Biochemist: How does a nanobody grip a site where acidic side chains, which prefer water, sit beside nonpolar ones and exposed loop backbone? The target is a carrier domain-containing protein from Vibrionaceae.

Target: MQLITQSKMEAWLLEYLMPTFHQNNLSPNVNTSFDALGLDSMTRVQLVTALEDELGVELDPVLGFEYPTIASLCKQVESMQEA

Starting nanobody: QVQLVESGGGLVQAGDSLRLSCAASGRTDSIKTMAWFRQAPGKEREFVAAINWSSGTTYYADSVRGRFTISKDNAKNTVNLRMNSLKSEDTAIYYCAAAVMALKGDNIPPGRLNYWGQGTQVTVSS

In silico complex, binder last:
Amino acid sequence: MQLITQSKMEAWLLEYLMPTFHQNNLSPNVNTSFDALGLDSMTRVQLVTALEDELGVELDPVLGFEYPTIASLCKQVESMQEA
Amino acid sequence: QVQLVESGGGLVQAGDSLRLSCAASGRTDSIKTMAWFRQAPGKEREFVAAINWSSGTTYYADSVRGRFTISKDNAKNTVNLRMNSLKSEDTAIYYCAAAVMALKGDNIPPGRLNYWGQGTQVTVSS
Repeated sequence: MQLITQSKMEAWLLEYLMPTFHQNNLSPNVNTSFDALGLDSMTRVQLVTALEDELGVELDPVLGFEYPTIASLCKQVESMQEA
Repeated sequence: QVQLVESGGGLVQAGDSLRLSCAASGRTDSIKTMAWFRQAPGKEREFVAAINWSSGTTYYADSVRGRFTISKDNAKNTVNLRMNSLKSEDTAIYYCAAAVMALKGDNIPPGRLNYWGQGTQVTVSS
């Protein structure tokens, strides 16, 4: 069984947000808050939608608000696979 | 904790139709996606079709789109695959599968599925 893993999702989101880290003069870090990255409501919805499309799963956009770091978002998504 | 049992496979002629059924039992309240996969001799298991259990949204592999229809019966916790215009290339073991996540897309990887049936053989003769 091939599961969606936290580490793979984190790597993908780090790449997705690399320009944003750069624009804010921050090193890529999965624990940096989306607030510190300057992500507004639209960009958080876009981020969750991009992850949704990459993984092939339906994700509630509220996840980008409830889990406002790469690490916390990915941990939550990984936990949703629990059988 | 979820058991899937396929039925309806068999030997048919090219151009025929066939209906597969999959009954889910056990802890089925966690299932959000049901799907069909198939595996032909010498090939990898491949995605055929999926249905979102709550919304009824369906997804199909390109090779079966327009010929196969996935549907559900909520009252019986079953999913069906109606296969029309069958070709020899459709010969395979067909597997029912289920996921606890709501999956989407026309090429769902097998690793996204949590539960699998034992499979039912479909053979299409020319």

Structural biologist: Every structure and binding change here is a computational prediction, not an observation. Numbering is sequential along each chain, and positions 100 to 115 are always the binder's CDR3 loop. Initially, Met101 lies against target Ile4, Val57, Met80 and Gln81, while binder CDR2 residues Asn52 and Tyr59 hydrogen-bond to target Glu58.

Biochemist: What do A102V and K104R do? Ala102 pairs backbones with target Glu58, and Lys104 does so with Gly56 while forming salt bridges to target Glu52 and Asp53.

Structural biologist: They are expected to help, giving our working design. Those bonds persist, and Pro109 and Tyr115 gain contact with target Gln2 and Ala83, although the CDR2 bonds and Met101's contact with Ile4 disappear. The added packing may outweigh those losses.

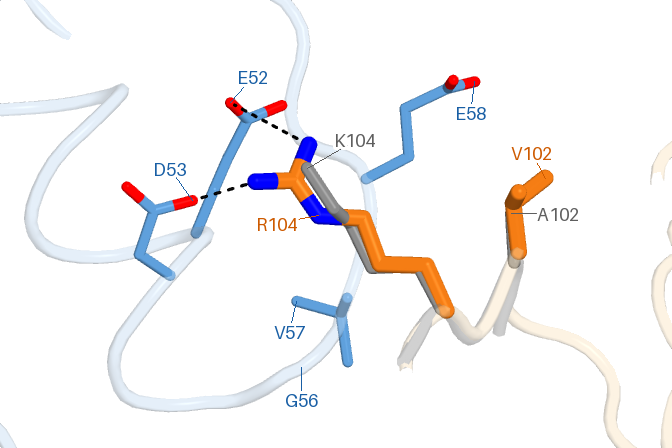
K104R and A102V, with old side chains gray, new ones orange, and target Glu52, Asp53 and Gly56 to Glu58 blue. These views use one predicted model apiece and draw its polar contacts as dashes; a bond that most other predictions lack is treated as absent in the text.

Biochemist: And L103E with Y115K? Leu103 grazes target Gly56 and Val57, and Tyr115 rests on Ala83.

Structural biologist: That pair is expected to hurt badly, and no reliable binding arrangement emerges. Glutamate may be unwelcome so near the target's acids.

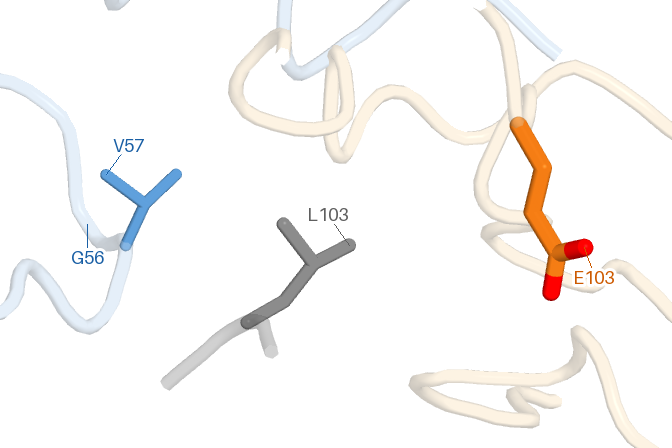
L103E overlaid on the earlier pose, beside target Gly56 and Val57.

Biochemist: What about V100R, L103F, N114R and Y115N? Val100, Asn114 and Tyr115 gather around target Gln81 and Ala83, while Leu103 skims Val57.

Structural biologist: Binding is expected to stay about level, so the working design stands. The binder shifts, Arg100 hydrogen-bonds to target Ser79, Met80 and Glu82, and Phe103 meets Val57. Arg114 and Asn115 bond to the target's tail. The new polar bonds may only repay the cost of displacing water.

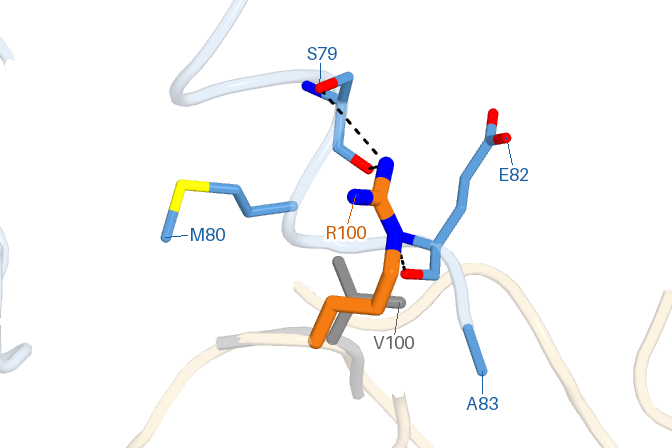
V100R with target Ser79, Met80, Glu82 and Ala83.

Biochemist: Take P110M and G111H. Both old residues brush target Gln2, and Gly111 also Leu3.

Structural biologist: These are expected to hurt. His111 settles against Gln2 and Leu3, while Met110 finds no lasting partner. The contacts don't explain the decline, though replacing proline and glycine could alter the loop's shape.

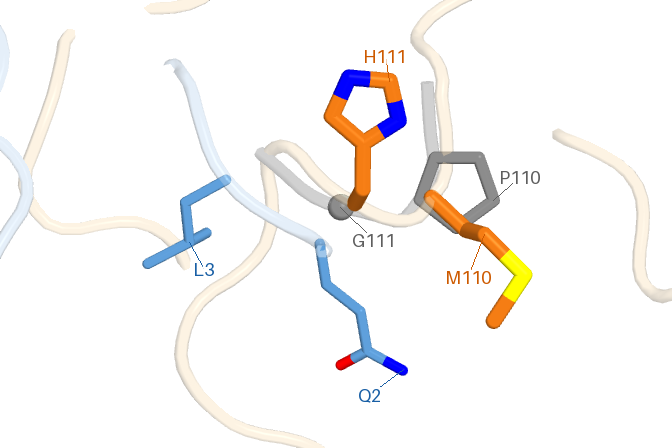
G111H and P110M near target Gln2 and Leu3.

Biochemist: How about V102F, L103I, G111N and R112S? Val102 pairs with target Glu58, Leu103 and Gly111 make glancing contacts, and Arg112 lies on target Ile4 while bonding to the backbone of Met1, Gln2 and Leu55.

Structural biologist: The set is expected to hurt severely, leaving the binder's placement uncertain. Serine is probably too short for arginine's bonds, though any of the four could contribute.

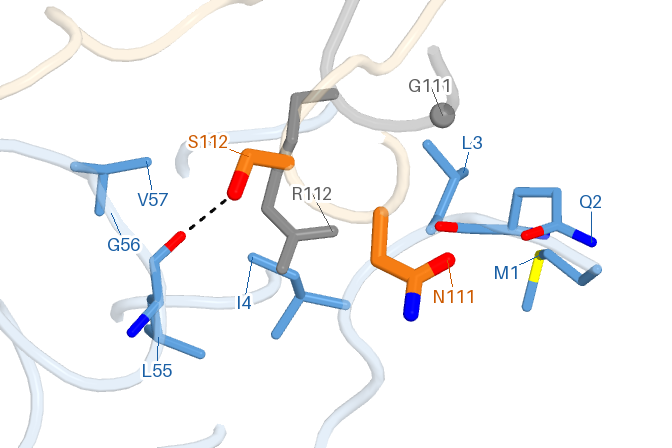
R112S and G111N with target Met1 to Ile4 and Leu55 to Val57.

Biochemist: And M101L with L103Y? Met101 sits against target Val57, Met80 and Gln81, while Leu103 only skims Gly56 and Val57.

Structural biologist: Together they are expected to help greatly, and both enter the working design. Leu101 keeps methionine's partners and Tyr103 covers target Ile4 and Val57, although Arg104 loses its packing against Glu52. Fuller burial of the nonpolar patch is a plausible reason, but neither substitution can be credited alone.

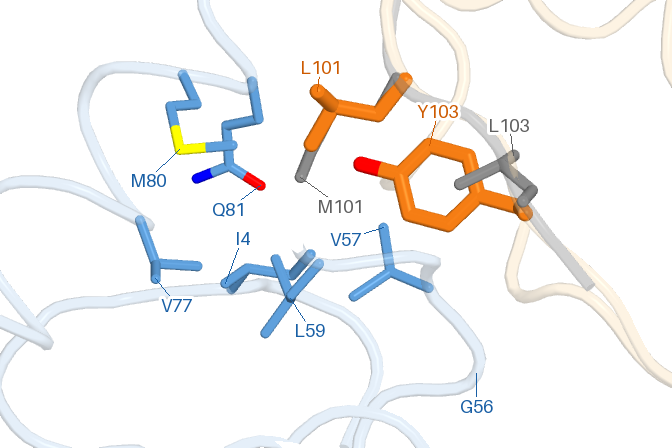
M101L and L103Y among target Ile4, Val57, Met80 and Gln81.

Biochemist: What follows from L101R and N114D? Leu101 occupies that patch, and Asn114 bonds to target Gln81's backbone and touches Ala83.

Structural biologist: They are expected to hurt sharply, with no dependable model of the complex. Burying a charge against valine and methionine is probably costly.

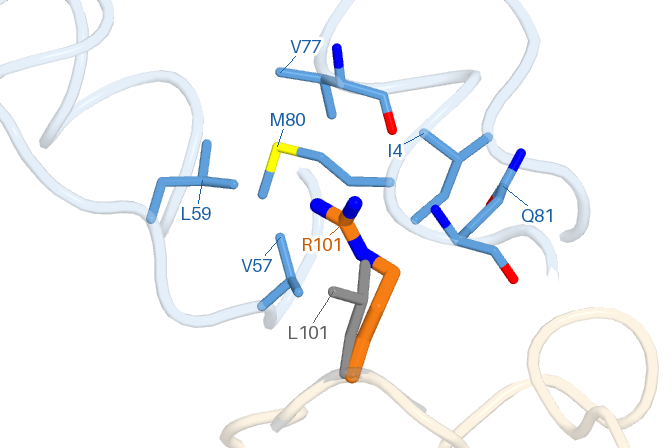
L101R overlaid on the earlier pose, among target Ile4, Val57, Met80 and Gln81.

Biochemist: Consider V100Y, V102Y, Y103N and Y115V. On the target, Val100 touches Gln81 and Ala83, Val102 Glu58, Tyr103 Ile4 and Val57, and Tyr115 Ala83.

Structural biologist: This design is expected to hurt binding greatly. The binder shifts, with Tyr100 retaining Ala83 and Tyr102 Glu58, but Asn103 hardly reaches the target, Val115 lets go, and Leu101 leaves Val57. Lost nonpolar packing seems the likely cause.

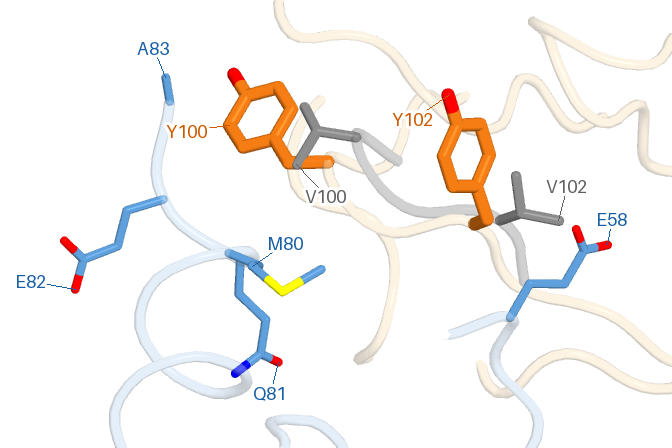
V100Y and V102Y with target Glu58 and Met80 to Ala83.

Biochemist: What of L101F, R104Y, R112S and Y115F? The old residues engage, respectively, the target's nonpolar patch, Asp53 and Gly56, the Gln2 and Leu55 backbone, and Ala83.

Structural biologist: They are expected to hurt heavily, and the binder cannot be placed with confidence. Removing both arginines may strip away its polar anchors.

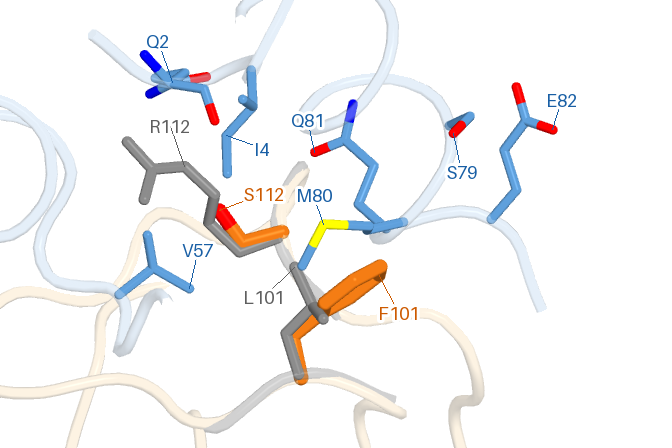
L101F and R112S overlaid on the earlier pose, near target Gln2, Ile4, Val57 and Met80.

Biochemist: And P110V with Y115L? Pro110 brushes target Gln2, and Tyr115 leans on Ala83.

Structural biologist: The pair is expected to hurt a great deal. The binder docks differently, with Val110 against target Glu52 and Leu115 lacking a steady partner. Proline or tyrosine may have supported the earlier orientation.

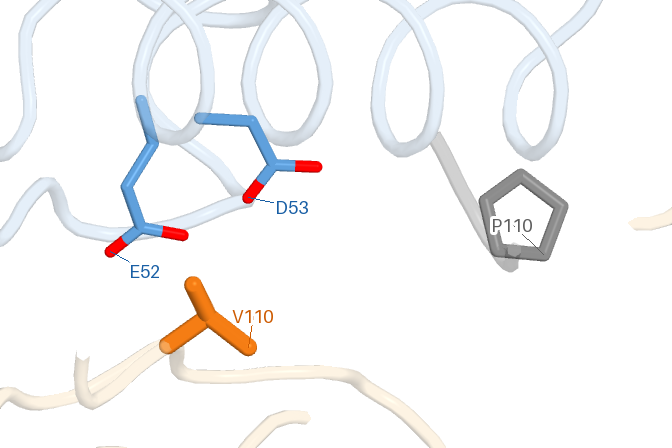
P110V with target Glu52 and Asp53.

Biochemist: How do V102D, Y103M, P109Y and Y115D fare? In that order, the old residues meet target Glu58, Ile4 with Val57, Gln2, and Ala83.

Structural biologist: They are expected to hurt badly, and no convincing complex forms. Two added carboxylates could be repelled by this acidic target, especially the one beside Glu58.

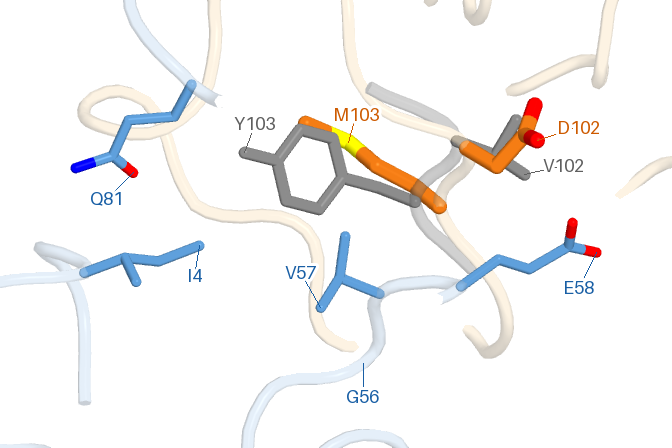
V102D and Y103M overlaid on the earlier pose, near target Ile4, Val57 and Glu58.

Biochemist: Take R104Q, P109M, G111F and N114T. Arg104 bridges to target Asp53, Pro109 and Gly111 lie by Gln2, and Asn114 bonds to Gln81.

Structural biologist: This combination is expected to hurt severely, leaving the interface unresolved. Glutamine cannot form a salt bridge, which may be part of the reason.

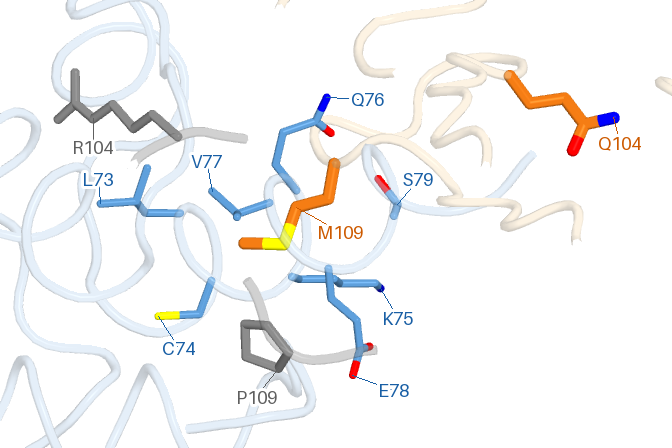
R104Q and P109M overlaid on the earlier pose, with target Leu73 to Ser79.

Biochemist: What about L101M, Y103D, P109D and Y115F? Leu101 and Tyr103 share target Val57, while Pro109 touches Gln2 and Tyr115 Ala83.

Structural biologist: These are expected to hurt greatly, with no trustworthy pose. Trading an aromatic ring for aspartate plausibly uncovers nonpolar surface while adding repulsion.

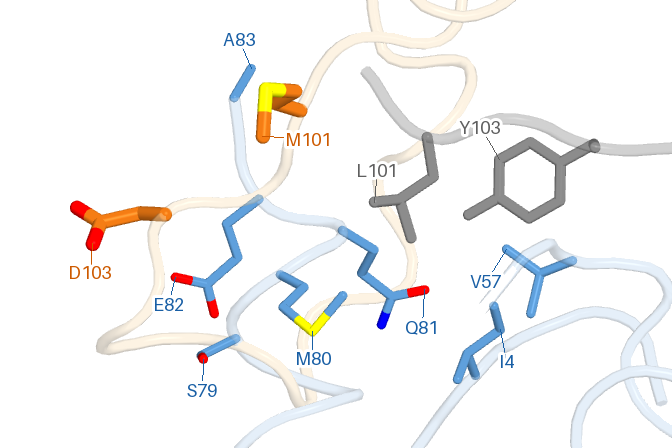
L101M and Y103D overlaid on the earlier pose, near target Ile4, Val57 and Met80.

Biochemist: And V100I, R104E, R112Y and N114S? Val100 and Asn114 contact target Gln81 and Ala83, Arg104 holds Asp53, and Arg112 holds Gln2, Ile4 and Leu55.

Structural biologist: They are expected to hurt sharply, and the binder finds no clear seat. Reversing the charge opposite Asp53 is one suspect, and losing Arg112 is another.

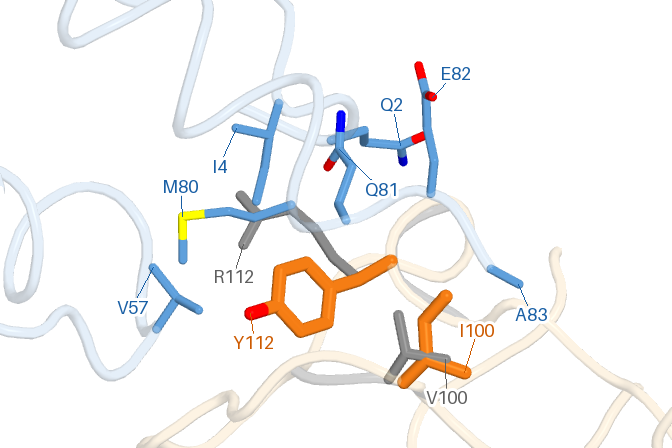
R112Y and V100I overlaid on the earlier pose, near target Gln2, Ile4, Gln81 and Ala83.

Biochemist: Consider V102G, D106N, G111E and L113M. Val102 packs and pairs backbones with target Glu58, Gly111 grazes Gln2 and Leu3, and Asp106 and Leu113 have no lasting target contact.

Structural biologist: The set is expected to help, and it becomes the working design. Gly102 keeps the backbone bond, binder Asn52 regains Glu58, and Arg104 again lies against target Glu52. Glu111 just brushes Leu3, while Asn106 and Met113 remain unengaged. Glycine may make room around Glu58, although the other substitutions could act through loop shape.

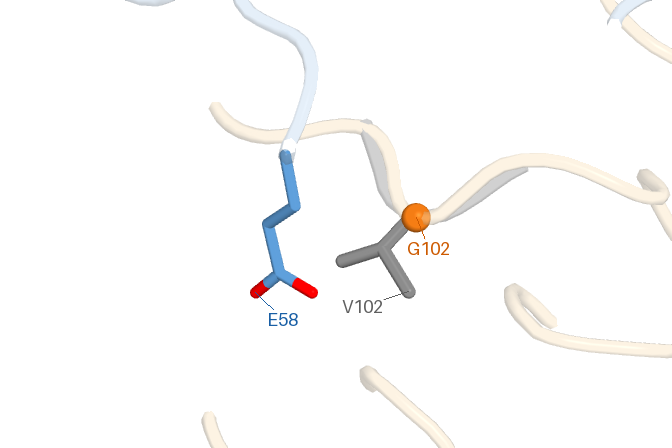
V102G beside target Glu58.

Biochemist: What do R112K and N114S do? Arg112 rests on target Ile4 and bonds to the Gln2 and Leu55 backbone, and Asn114 bonds to that of Gln81.

Structural biologist: Conservative as they look, they are expected to hurt badly, leaving no credible docking. Lysine keeps the charge but lacks arginine's broad, flat array of hydrogen-bond donors, which may matter here. The shorter Ser114 could also contribute.

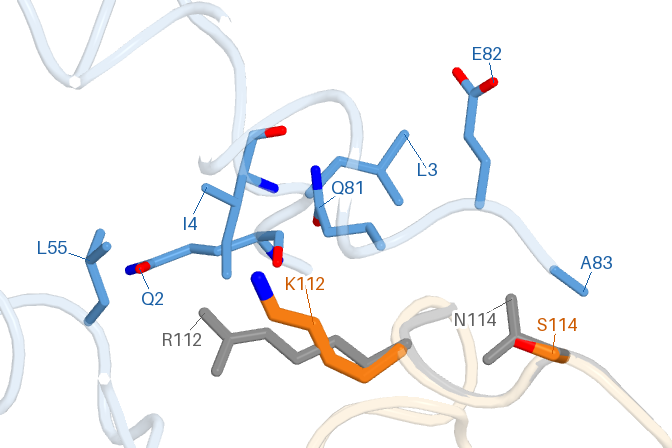
R112K and N114S overlaid on the earlier pose, near target Gln2, Ile4, Leu55 and Gln81.

Biochemist: And L101M with R104K? Leu101 contacts target Val57, Met80 and Gln81, while Arg104 engages Glu52, Asp53, Gly56 and Glu58.

Structural biologist: Restoring those starting residues is expected to hurt. Met101 keeps the same partners. Lys104 forms salt bridges with Glu52 and Asp53, but loses the bond to Glu52's backbone and the packing on Glu58. Shape may therefore matter beyond charge, at either position.

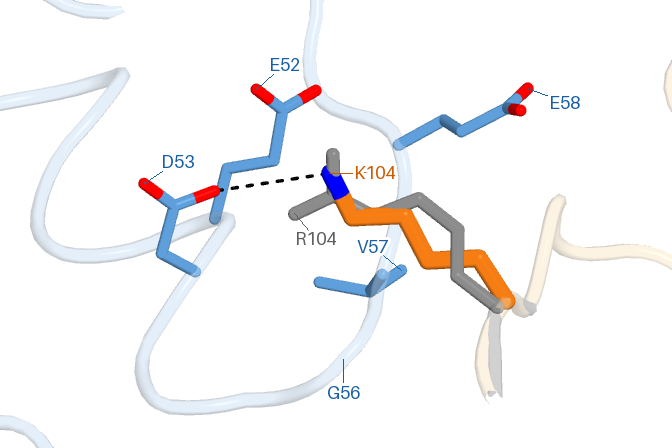
R104K with target Glu52, Asp53 and Gly56 to Glu58.

Biochemist: How about Y103F, R104W, P109G and R112Y? Here Tyr103 touches target Val57, Arg104 the acids, Pro109 Met1, and Arg112 Gln2, Ile4 and Leu55.

Structural biologist: They are expected to hurt severely, with no well-defined complex. Aromatic rings probably cannot replace the two arginines' charge and hydrogen bonds.

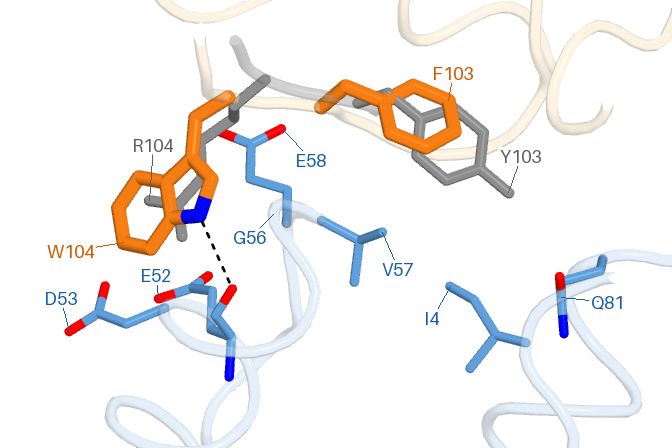
R104W and Y103F with target Ile4, Glu52, Asp53 and Val57.

Biochemist: Which design comes out best overall?

Structural biologist: The one carrying M101L, A102G, L103Y, K104R, D106N, G111E and L113M relative to the start. It is predicted to bind far better, with moderate confidence in its interface.

Its sequence: QVQLVESGGGLVQAGDSLRLSCAASGRTDSIKTMAWFRQAPGKEREFVAAINWSSGTTYYADSVRGRFTISKDNAKNTVNLRMNSLKSEDTAIYYCAAAVLGYRGNNIPPERMNYWGQGTQVTVSS

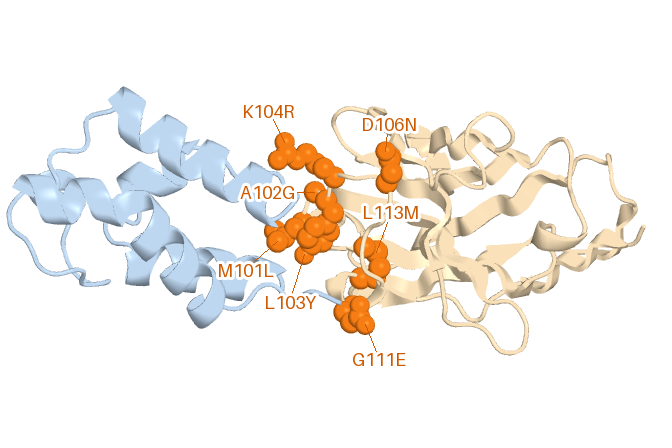
The final complex, with target pale blue, binder pale orange, and side chains that differ from the start as orange spheres.

Biochemist: So what does this target want from a binder?

Structural biologist: The predictions favor a CDR3 that covers the nonpolar patch and hydrogen-bonds around it. That means leucine at 101 against target Val57 and Met80, tyrosine at 103 over Val57, and backbone pairing from 102 to Glu58, for which glycine suffices. They favor arginine at 104 facing target Glu52 and Asp53, and at 112 reaching the Gln2 and Leu55 backbone. Val100, Asn114 and Tyr115 hold the target's tail, though one alternative set does about as well.

They disfavor charge at 101, acids at 102 through 104, and replacing either arginine, even with lysine. Because every design changes several residues at once, each of these preferences remains an inference.